Target, adenylate kinase from Enterobacterales: MRYIMLIFIAGVHGVGKGYLCKKYVENNKAIHKSASQLIREYGQIELPTSKLTENIDRNQLILLAAIDNLTQNGCMLLLDGHFALVSKDGIITEIEIDVFERLNPDGVILLQNDIGLITQRITERDSNAIQYDINSLIEHETNNAKKICTDLDIPLKELYSASIKDFSDAIEEIKYECITRT

Starting design, a 72-residue minibinder: MSEKLKKKMQEFLELTKSQSKKYEELEAAGEVDDDDELPGDLDFQLGAAQVLVSLRELLDAAQEDKEEAAKQ

A model of the two together, with the target as the first chain:
């Protein structure tokens, strides 16, 4: 029996994933993590072992405390990420289905928005960042998400220009679908 | 704590440490834009996806340990 619900929040850079996830966790029992947050939080743990950790080293104890928090009953984990990657050279790579099979999310929310708005947000943060075809990246992201979620039978909610209410409603729909499937 | 959970915890910590070191190397080489997103290096981004998978596997192992302990 799985006690934690994991929802994967996808969308290209600039689509607004961070904002919506932040607002959701402010008002709901949920935890939001991204790969960059995990790398920063756990990539610098270099505590020495001590006698207090003779059976479990210090780094493992810190991680165990975080795991206990993440595995509490009724806790929801929002992981944000992508279905397609773009390199600094503009090469688009679709993430392989094996990654999502191993991740095994209970549902996926794919955030979409007006390309003009996405482009504006990227330009405001880094005027030199747009050296790839944004339309192509959005197409690869969307097509790969649909294909993988279909092949793995994962609920997929596509949201265009989502409000906080739209985002929250999509999460509730995933929760309902998980309950009725069992 | 089971050996499976210990192994998954070690794997997760090694992976996040490796990615943190890679990030520092990219930053020193001037390949990190000053924003909150992942560097454009493809190997780094694929490793970041593996961090998410590793977290999933770690949580599953922890849940298995909780279930096994509850039988005792």
């Amino acid at each position: 029996m799985r006690y934690i619900m994991l929802i994967f929040i996808a969308g290209v850079h600039g689509v607004g994933k961070g904002y919506l996830c932040k607002k959701y966790v402010e008002n709901n029992k949920a935890i939001h993590k991204s790969a960059s947050q995990l790398i920063r939080e756990y990539g610098q743990i270099e505590l020495p072992t001590s006698k207090l950790t003779e059976n479990i080293d210090r780094n493992q104890l810190i991680l165990l405390a975080a795991i206990d928090n993440l595995t509490q009953n009724g806790c929801m984990l929002l992981l944000d990420g992508h279905f397609a990657l773009v390199s600094k050279d503009g090469i688009i790579t679709e993430i392989e289905i094996d990654v999502f099979e191993r991740l095994n999310p209970d549902g996926v929310i794919l955030l979409q928005n007006d390309i003009g708005l996405i482009t504006q947000r990227i330009t405001e943060r880094d005027s030199n960042a747009i050296q790839y075809d944004i339309n192509s990246l959005i197409e690869h992201e969307t097509n790969n998400a649909k294909k993988i979620c279909t092949d793995l039978d994962i609920p997929l909610k596509e949201l265009y220009s989502a409000s906080i209410k739209d985002f929250s409603d999509a999460i509730e729909e995933i929760k309902y679908e998980c309950i009725t499937r069992t | 704590m089971s050996e499976k959970l210990k192994k998954k915890m070690q794997e997760f910590l090694e992976l996040t440490k490796s990615q943190s070191k890679k990030y520092e190397e990219l930053e020193a080489a001037g390949e990190v834009d000053d924003d909150d997103e992942l560097p454009g290096d493809l190997d780094f981004q694929l490793g970041a996806a593996q961090v998410l998978v590793s977290l999933r596997e770690l949580l599953d192992a922890a849940q298995e340990d909780k279930e096994e302990a509850a039988k005792q």

The binder's two helices cover a hydrophobic target surface that includes L38, I39, Y42, L63 and I67. Helix 2 also reaches target L85, R102 and L103, while the connecting loop runs past target K88 and D126. All structures and outcomes here are a structural model's predictions, unverified by measurement. Each round edits the parent, meaning the best design so far.

## Round 1: E24K/L58A

For the binder in complex with the target, E24K/L58A is a predicted affinity-neutral change. Position 24 only grazes target Q44 with either charge. Alanine gives up the leucine's packing against target L63 and I67, perhaps offset by binder L55 reaching target L70. The parent stays.

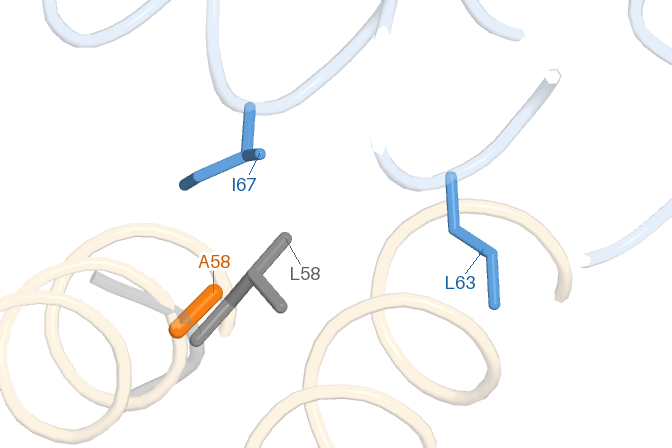
L58A beside target L63 and I67, with the old side chain gray, the new one orange and target residues blue. Each close-up shows one of several predicted models, with close polar atoms joined by dashes; the discussion ignores those that don't recur across predictions.

## Round 2: S20L/F44Y

Introduced into the binder, S20L/F44Y improves predicted affinity. In helix 1, serine meets only target G43, whereas leucine spans I39, G43 and Q44, plausibly burying more nonpolar surface. Position 44 keeps its contact with target I39. Neither edit is tested alone, and both enter the new parent.

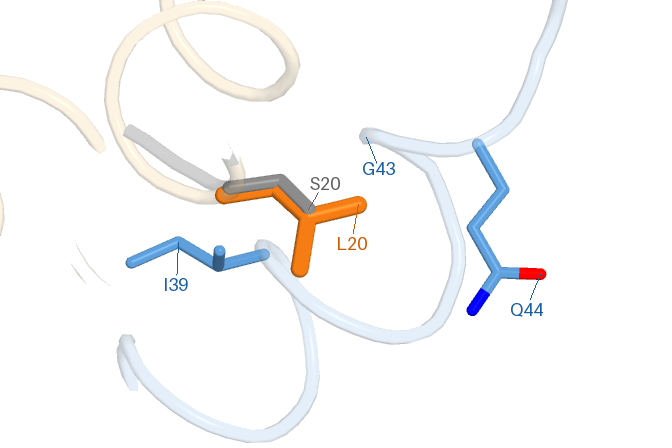
S20L beside target I39, G43 and Q44.

## Round 3: Q19M/Y44F

Q19M/Y44F is predicted to leave the binder about as potent as the parent. Methionine rests on target I39 as glutamine does, while phenylalanine only brushes it. The tyrosine hydroxyl therefore seems dispensable. Neither edit is kept.

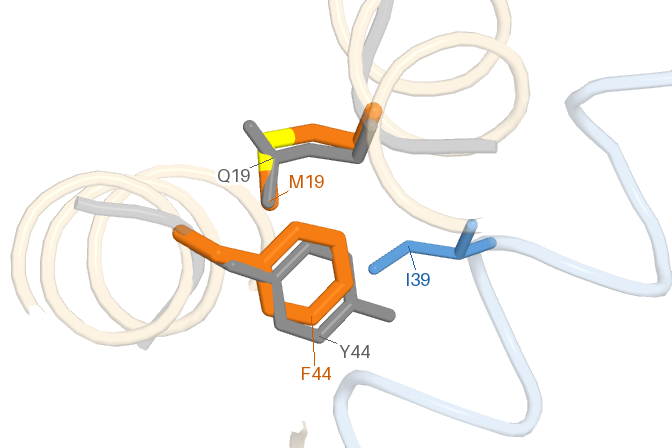
Q19M and Y44F beside target I39.

## Round 4: M1Y/Q10M/Y44T/Q45L

For M1Y/Q10M/Y44T/Q45L, the model expects binding to fall sharply. Position 1 keeps its contacts, and binder M10 gains target L47. In helix 2, however, threonine loses target I39, and leucine retains target L85 but cannot hydrogen-bond to the V86 backbone. These losses may outweigh the gain, and the parent stands.

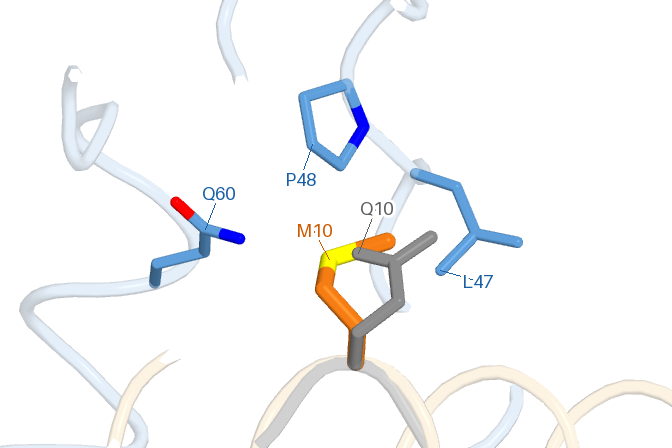
Q10M beside target L47, P48 and Q60.

## Round 5: V53D/L58I

V53D/L58I is modelled as affinity-neutral. Aspartate trades packing against target V99 and R102 for a salt bridge to R2, and isoleucine keeps target I67 but loses L63. The binder also shifts on the target, so any compensation may not be local. The edits are dropped.

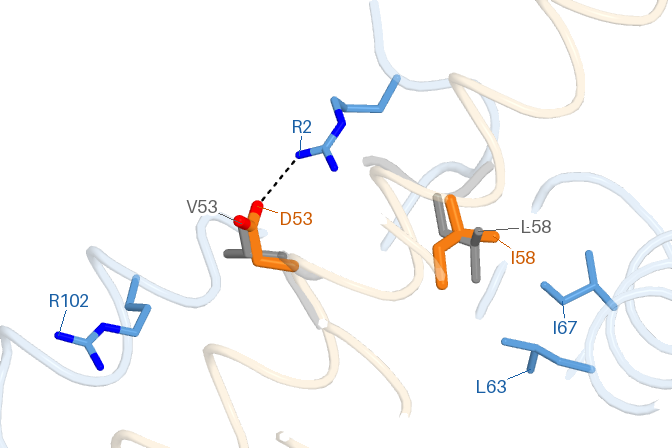
V53D and L58I beside target R2, L63, I67 and R102, with the old binder overlaid on the new pose.

## Round 6: K17P/Q45M/A48P/E67D

With K17P/Q45M/A48P/E67D, predicted affinity is severely compromised. The model cannot place this binder reliably, leaving no new contacts to compare. Proline lacks the backbone NH that a helix needs, so one in each helix plausibly disrupts the fold. The parent stays.

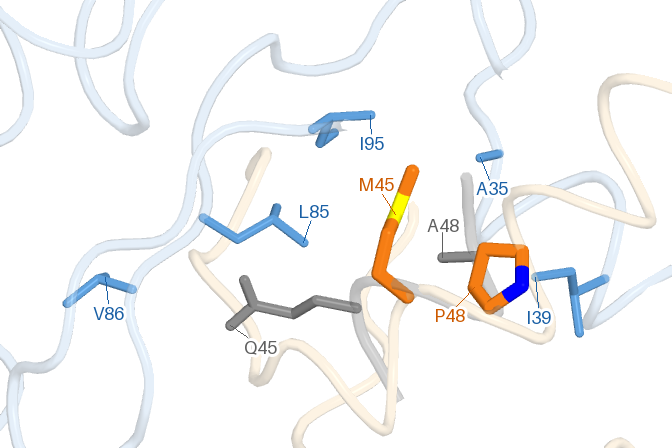
Q45M and A48P with target A35, I39, L85, V86 and I95.

## Round 7: Q19M/L20A/D34E/L55F

Q19M/L20A/D34E/L55F is expected to leave binding potency about level. Phenylalanine extends from target L38 to L70, L77 and L79, while alanine keeps only target G43, so gain and loss may cancel. Binder M19 still meets target I39, and binder E34 finds no lasting partner. Nothing carries forward.

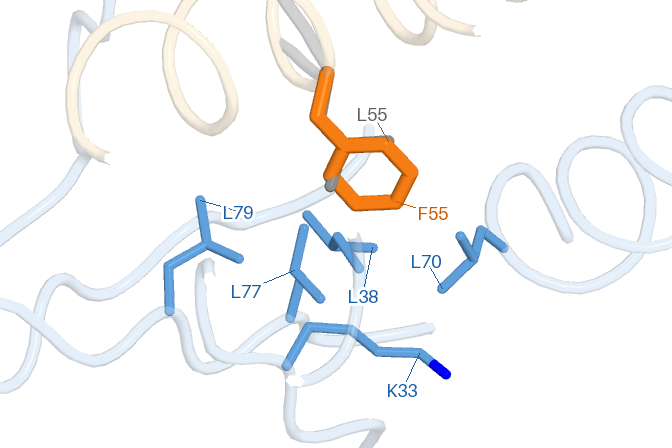
L55F beside target K33, L38, L70, L77 and L79.

## Round 8: L20S/L55F

For L20S/L55F, the model expects binding to hold. Serine gives up target I39 and Q44 but hydrogen-bonds to the G43 backbone. Phenylalanine again adds target L70 and L77, suggesting that this leucine-rich patch has room for a ring. The parent is unchanged.

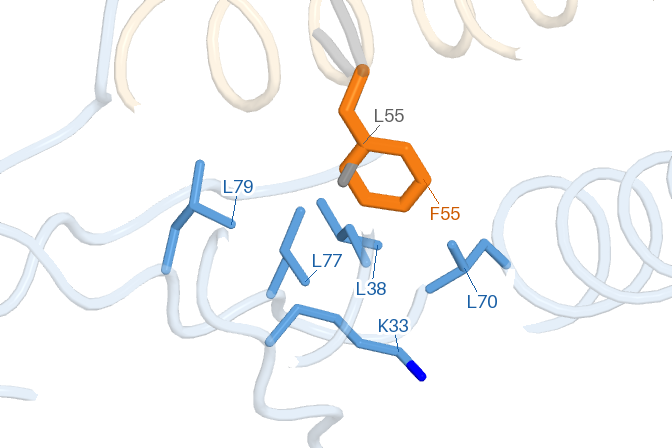
L55F with target K33, L38, L70, L77 and L79.

## Round 9: L42F/R56Y

In the modelled complex, L42F/R56Y is strongly affinity-reducing. Phenylalanine keeps target L85 and T93. Tyrosine gains target R2 but loses the arginine's packing against target L6 and its hydrogen bonds to the L103 and N104 backbones. The binder loop's backbone bond to target K88 also disappears. Either edit could be responsible, and both are dropped.

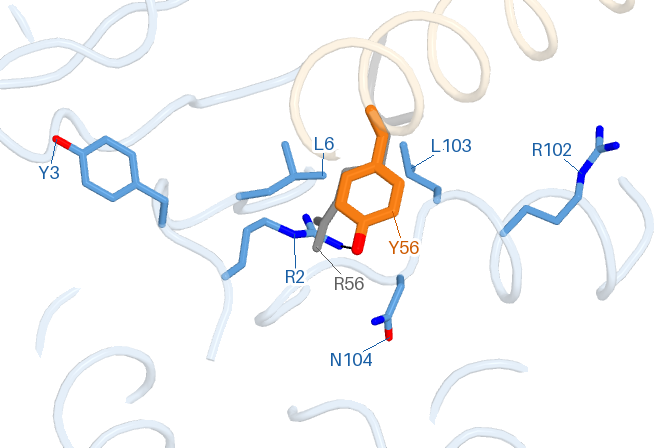
R56Y beside target R2, L6, L103 and N104.

## Round 10: Q45K/R56E/E57D/L58F

Introducing Q45K/R56E/E57D/L58F gives much weaker predicted affinity, and no reliable bound arrangement emerges. Glutamate cannot donate the arginine's hydrogen bonds, and the shorter aspartate may strain the salt bridge to target R102, but both explanations rest on the parent's contacts. The parent stands.

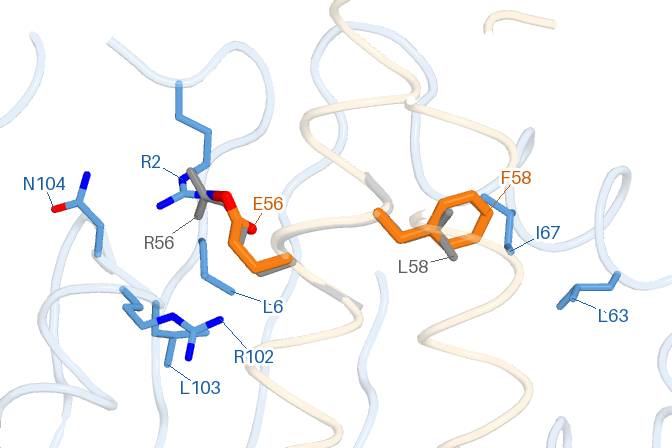
R56E and L58F with target L6, L63, I67, L103 and N104.

## Round 11: Q19M/D33N/G40L/K66R

Q19M/D33N/G40L/K66R is predicted to make the binder more potent than the parent. In the loop, leucine keeps the backbone bond to target K88 and adds packing against S87, K88 and Y132. Asparagine replaces a like-charge approach to target D126 with a hydrogen bond. Binder R66 forms a salt bridge to target D68, and binder M19 stays on target I39. All four edits enter the new parent, their individual shares unresolved.

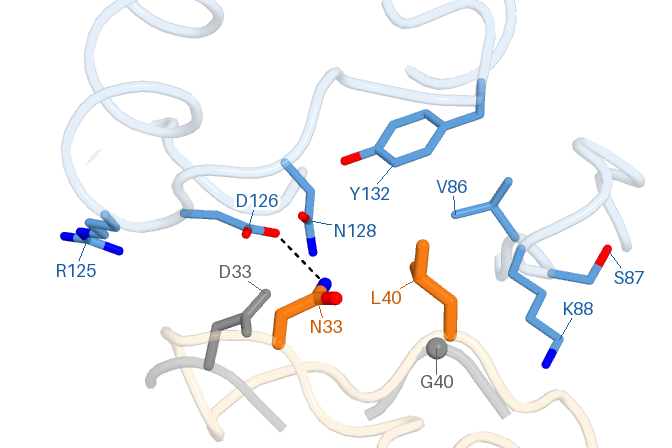
G40L and D33N beside target S87, K88, D126 and Y132.

## Round 12: Q10N/D34E

For Q10N/D34E, the model expects little change in binding. Asparagine gains a hydrogen bond to target Q60, and position 34 loses a glancing contact with target R125. The new bond may merely replace one to water. Neither edit is kept.

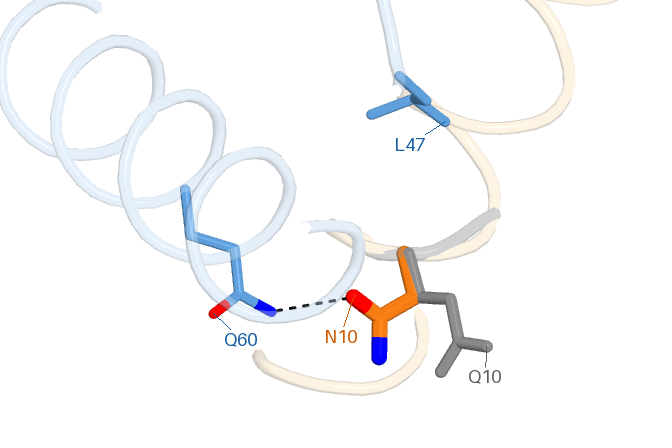
Q10N beside target L47 and Q60.

## Round 13: Q10N/D60N

Q10N/D60N is a predicted affinity-reducing change. Previously unengaged, position 60 now hydrogen-bonds to the backbone of target I4, but the binder shifts, losing its salt bridge to target K88 and hydrogen bond to D126. Since Q10N is tolerated in round 12, D60N is the likelier cause. The parent stays.

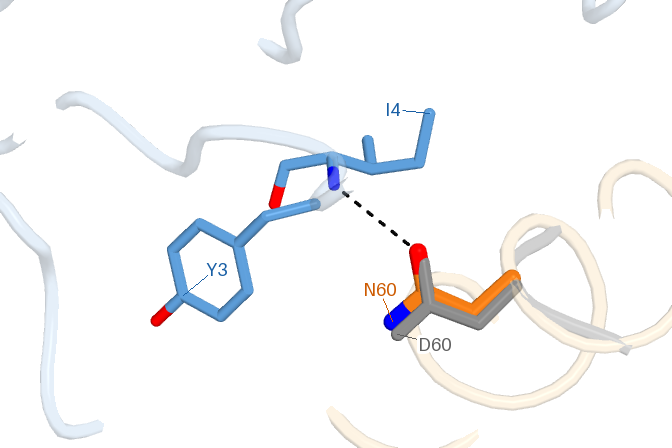
D60N beside target Y3 and I4, with the old binder overlaid on the new pose.

## Round 14: Y23W/E37D/V53L/R56H

With Y23W/E37D/V53L/R56H, computed affinity is compromised. Tryptophan finds no stable partner, aspartate sits near the like-charged target D126, and leucine trades target V99 for L103. Histidine bonds to the backbone of target L103 instead of N104, and binder Q50 loses its bond to target R102. Repulsion and altered hydrogen bonding may both contribute, and the set is dropped.

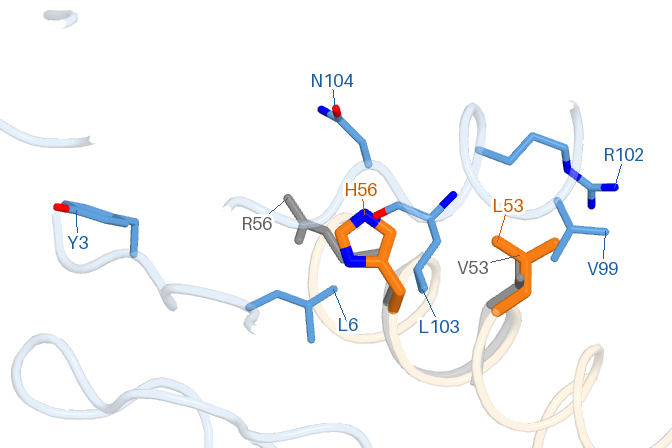
R56H and V53L beside target L6, V99, R102, L103 and N104.

## Round 15: T16W/L42M

T16W/L42M is expected to make the binder less potent. Local contacts do not explain this: tryptophan retains target I39 and Y42, and methionine adds target T93. The bulky ring may unsettle helix 1, since binder F12 loses target L38. The parent stands.

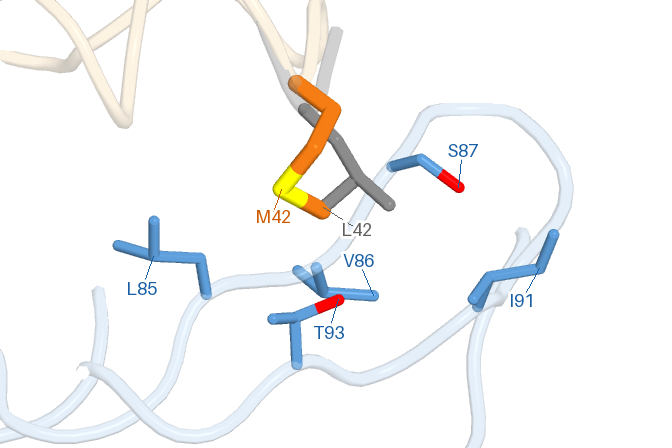
L42M beside target L85, V86, S87, I91 and T93.

## Round 16: M9A/Q10N/D34E/L40Y

For M9A/Q10N/D34E/L40Y, the model expects binding to hold. Tyrosine preserves the leucine's contacts, adding target V86 and a hydrogen bond to Y132. Binder E34 bonds to target S127 but approaches the acidic D126. Alanine sheds most packing against target Q60, L63 and L64, and binder N10 remains peripheral. These effects may balance, and none of the edits is kept.

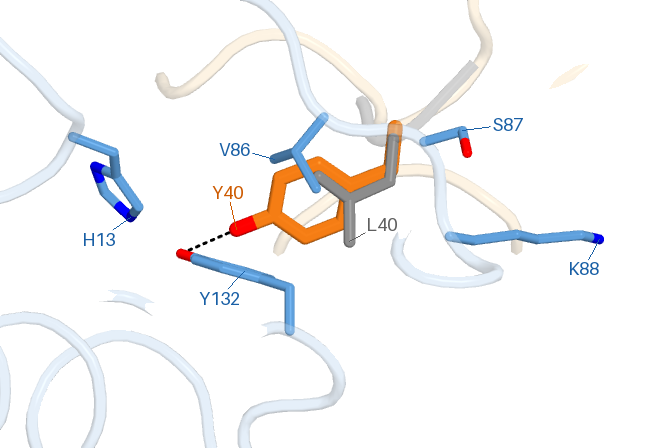
L40Y beside target V86, S87, K88 and Y132.

## Round 17: N33D/R66K

N33D/R66K is computed to be affinity-neutral. Aspartate loses the hydrogen bond to target D126, while lysine still engages target D68 and T71. Reversing these two edits costs little, which points to G40L as the likeliest source of the round 11 gain, although Q19M is still present. The parent stays.

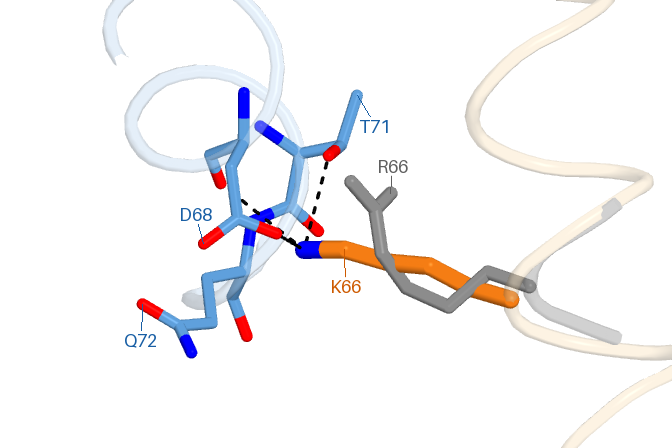
R66K beside target D68, T71 and Q72.

## Round 18: L55F/E57F

Introduced into the binder, L55F/E57F conserves predicted affinity. Binder F55 reaches target L70, L77 and L79 again, while binder F57 replaces the salt bridge to target R102 with packing. Added burial may offset the lost charge pair. Neither edit is kept.

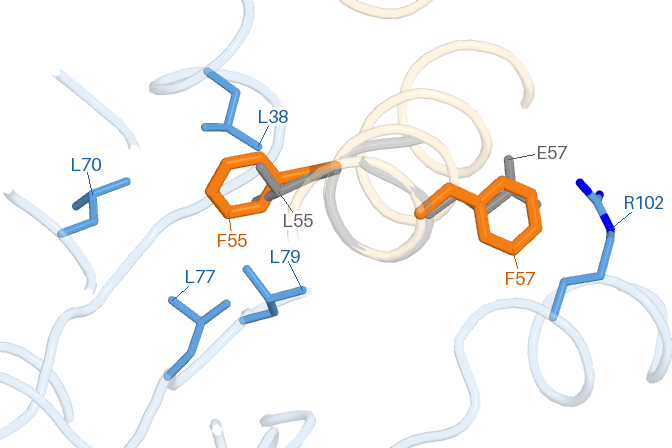
L55F and E57F beside target L38, L70, L77, L79 and R102.

## What this target wants

The best design is the round 11 parent, carrying Q19M/S20L/D33N/G40L/F44Y/K66R, with a confidently modelled interface and better predicted binding than the start: MSEKLKKKMQEFLELTKSMLKKYEELEAAGEVNDDDELPLDLDYQLGAAQVLVSLRELLDAAQEDREEAAKQ

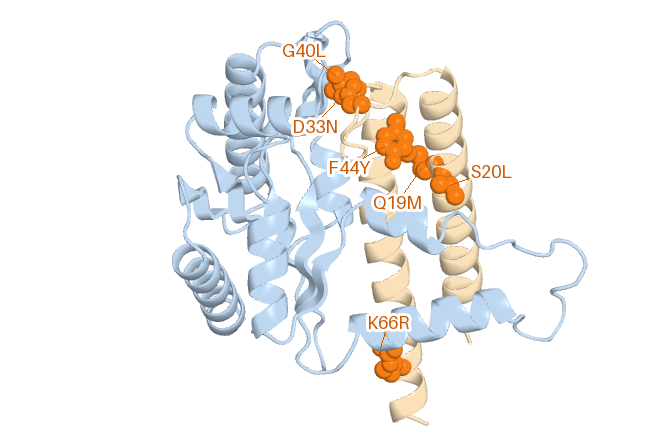
The final complex, with the target pale blue, the binder pale orange and side chains that differ from the start as orange spheres.

The predictions favor a hydrophobic binder face, here including F12, L13, V51, L52, L55 and L59, over the target surface around L38, L63, L70 and L79. Both improving rounds replace a small residue with leucine, at binder position 20 beside target I39 and at 40 beside target Y132, though neither edit is isolated. In combination with other edits, binder positions 40 and 55 accept aromatic rings, and 9 and 58 accept alanine.

The predictions also favor keeping binder Q45 and R56, which hydrogen-bond to the target backbone at V86 and N104. Every variant replacing either fares worse, always with other edits present. An aromatic residue suits binder position 44, and either lysine or arginine at 66 complements target D68.

The modelled outcomes argue against prolines in the helices and, less firmly, against tryptophan at binder position 16, replacing binder L42, or D60N. A new contact alone is a poor guide, because it can come with losses elsewhere in the interface.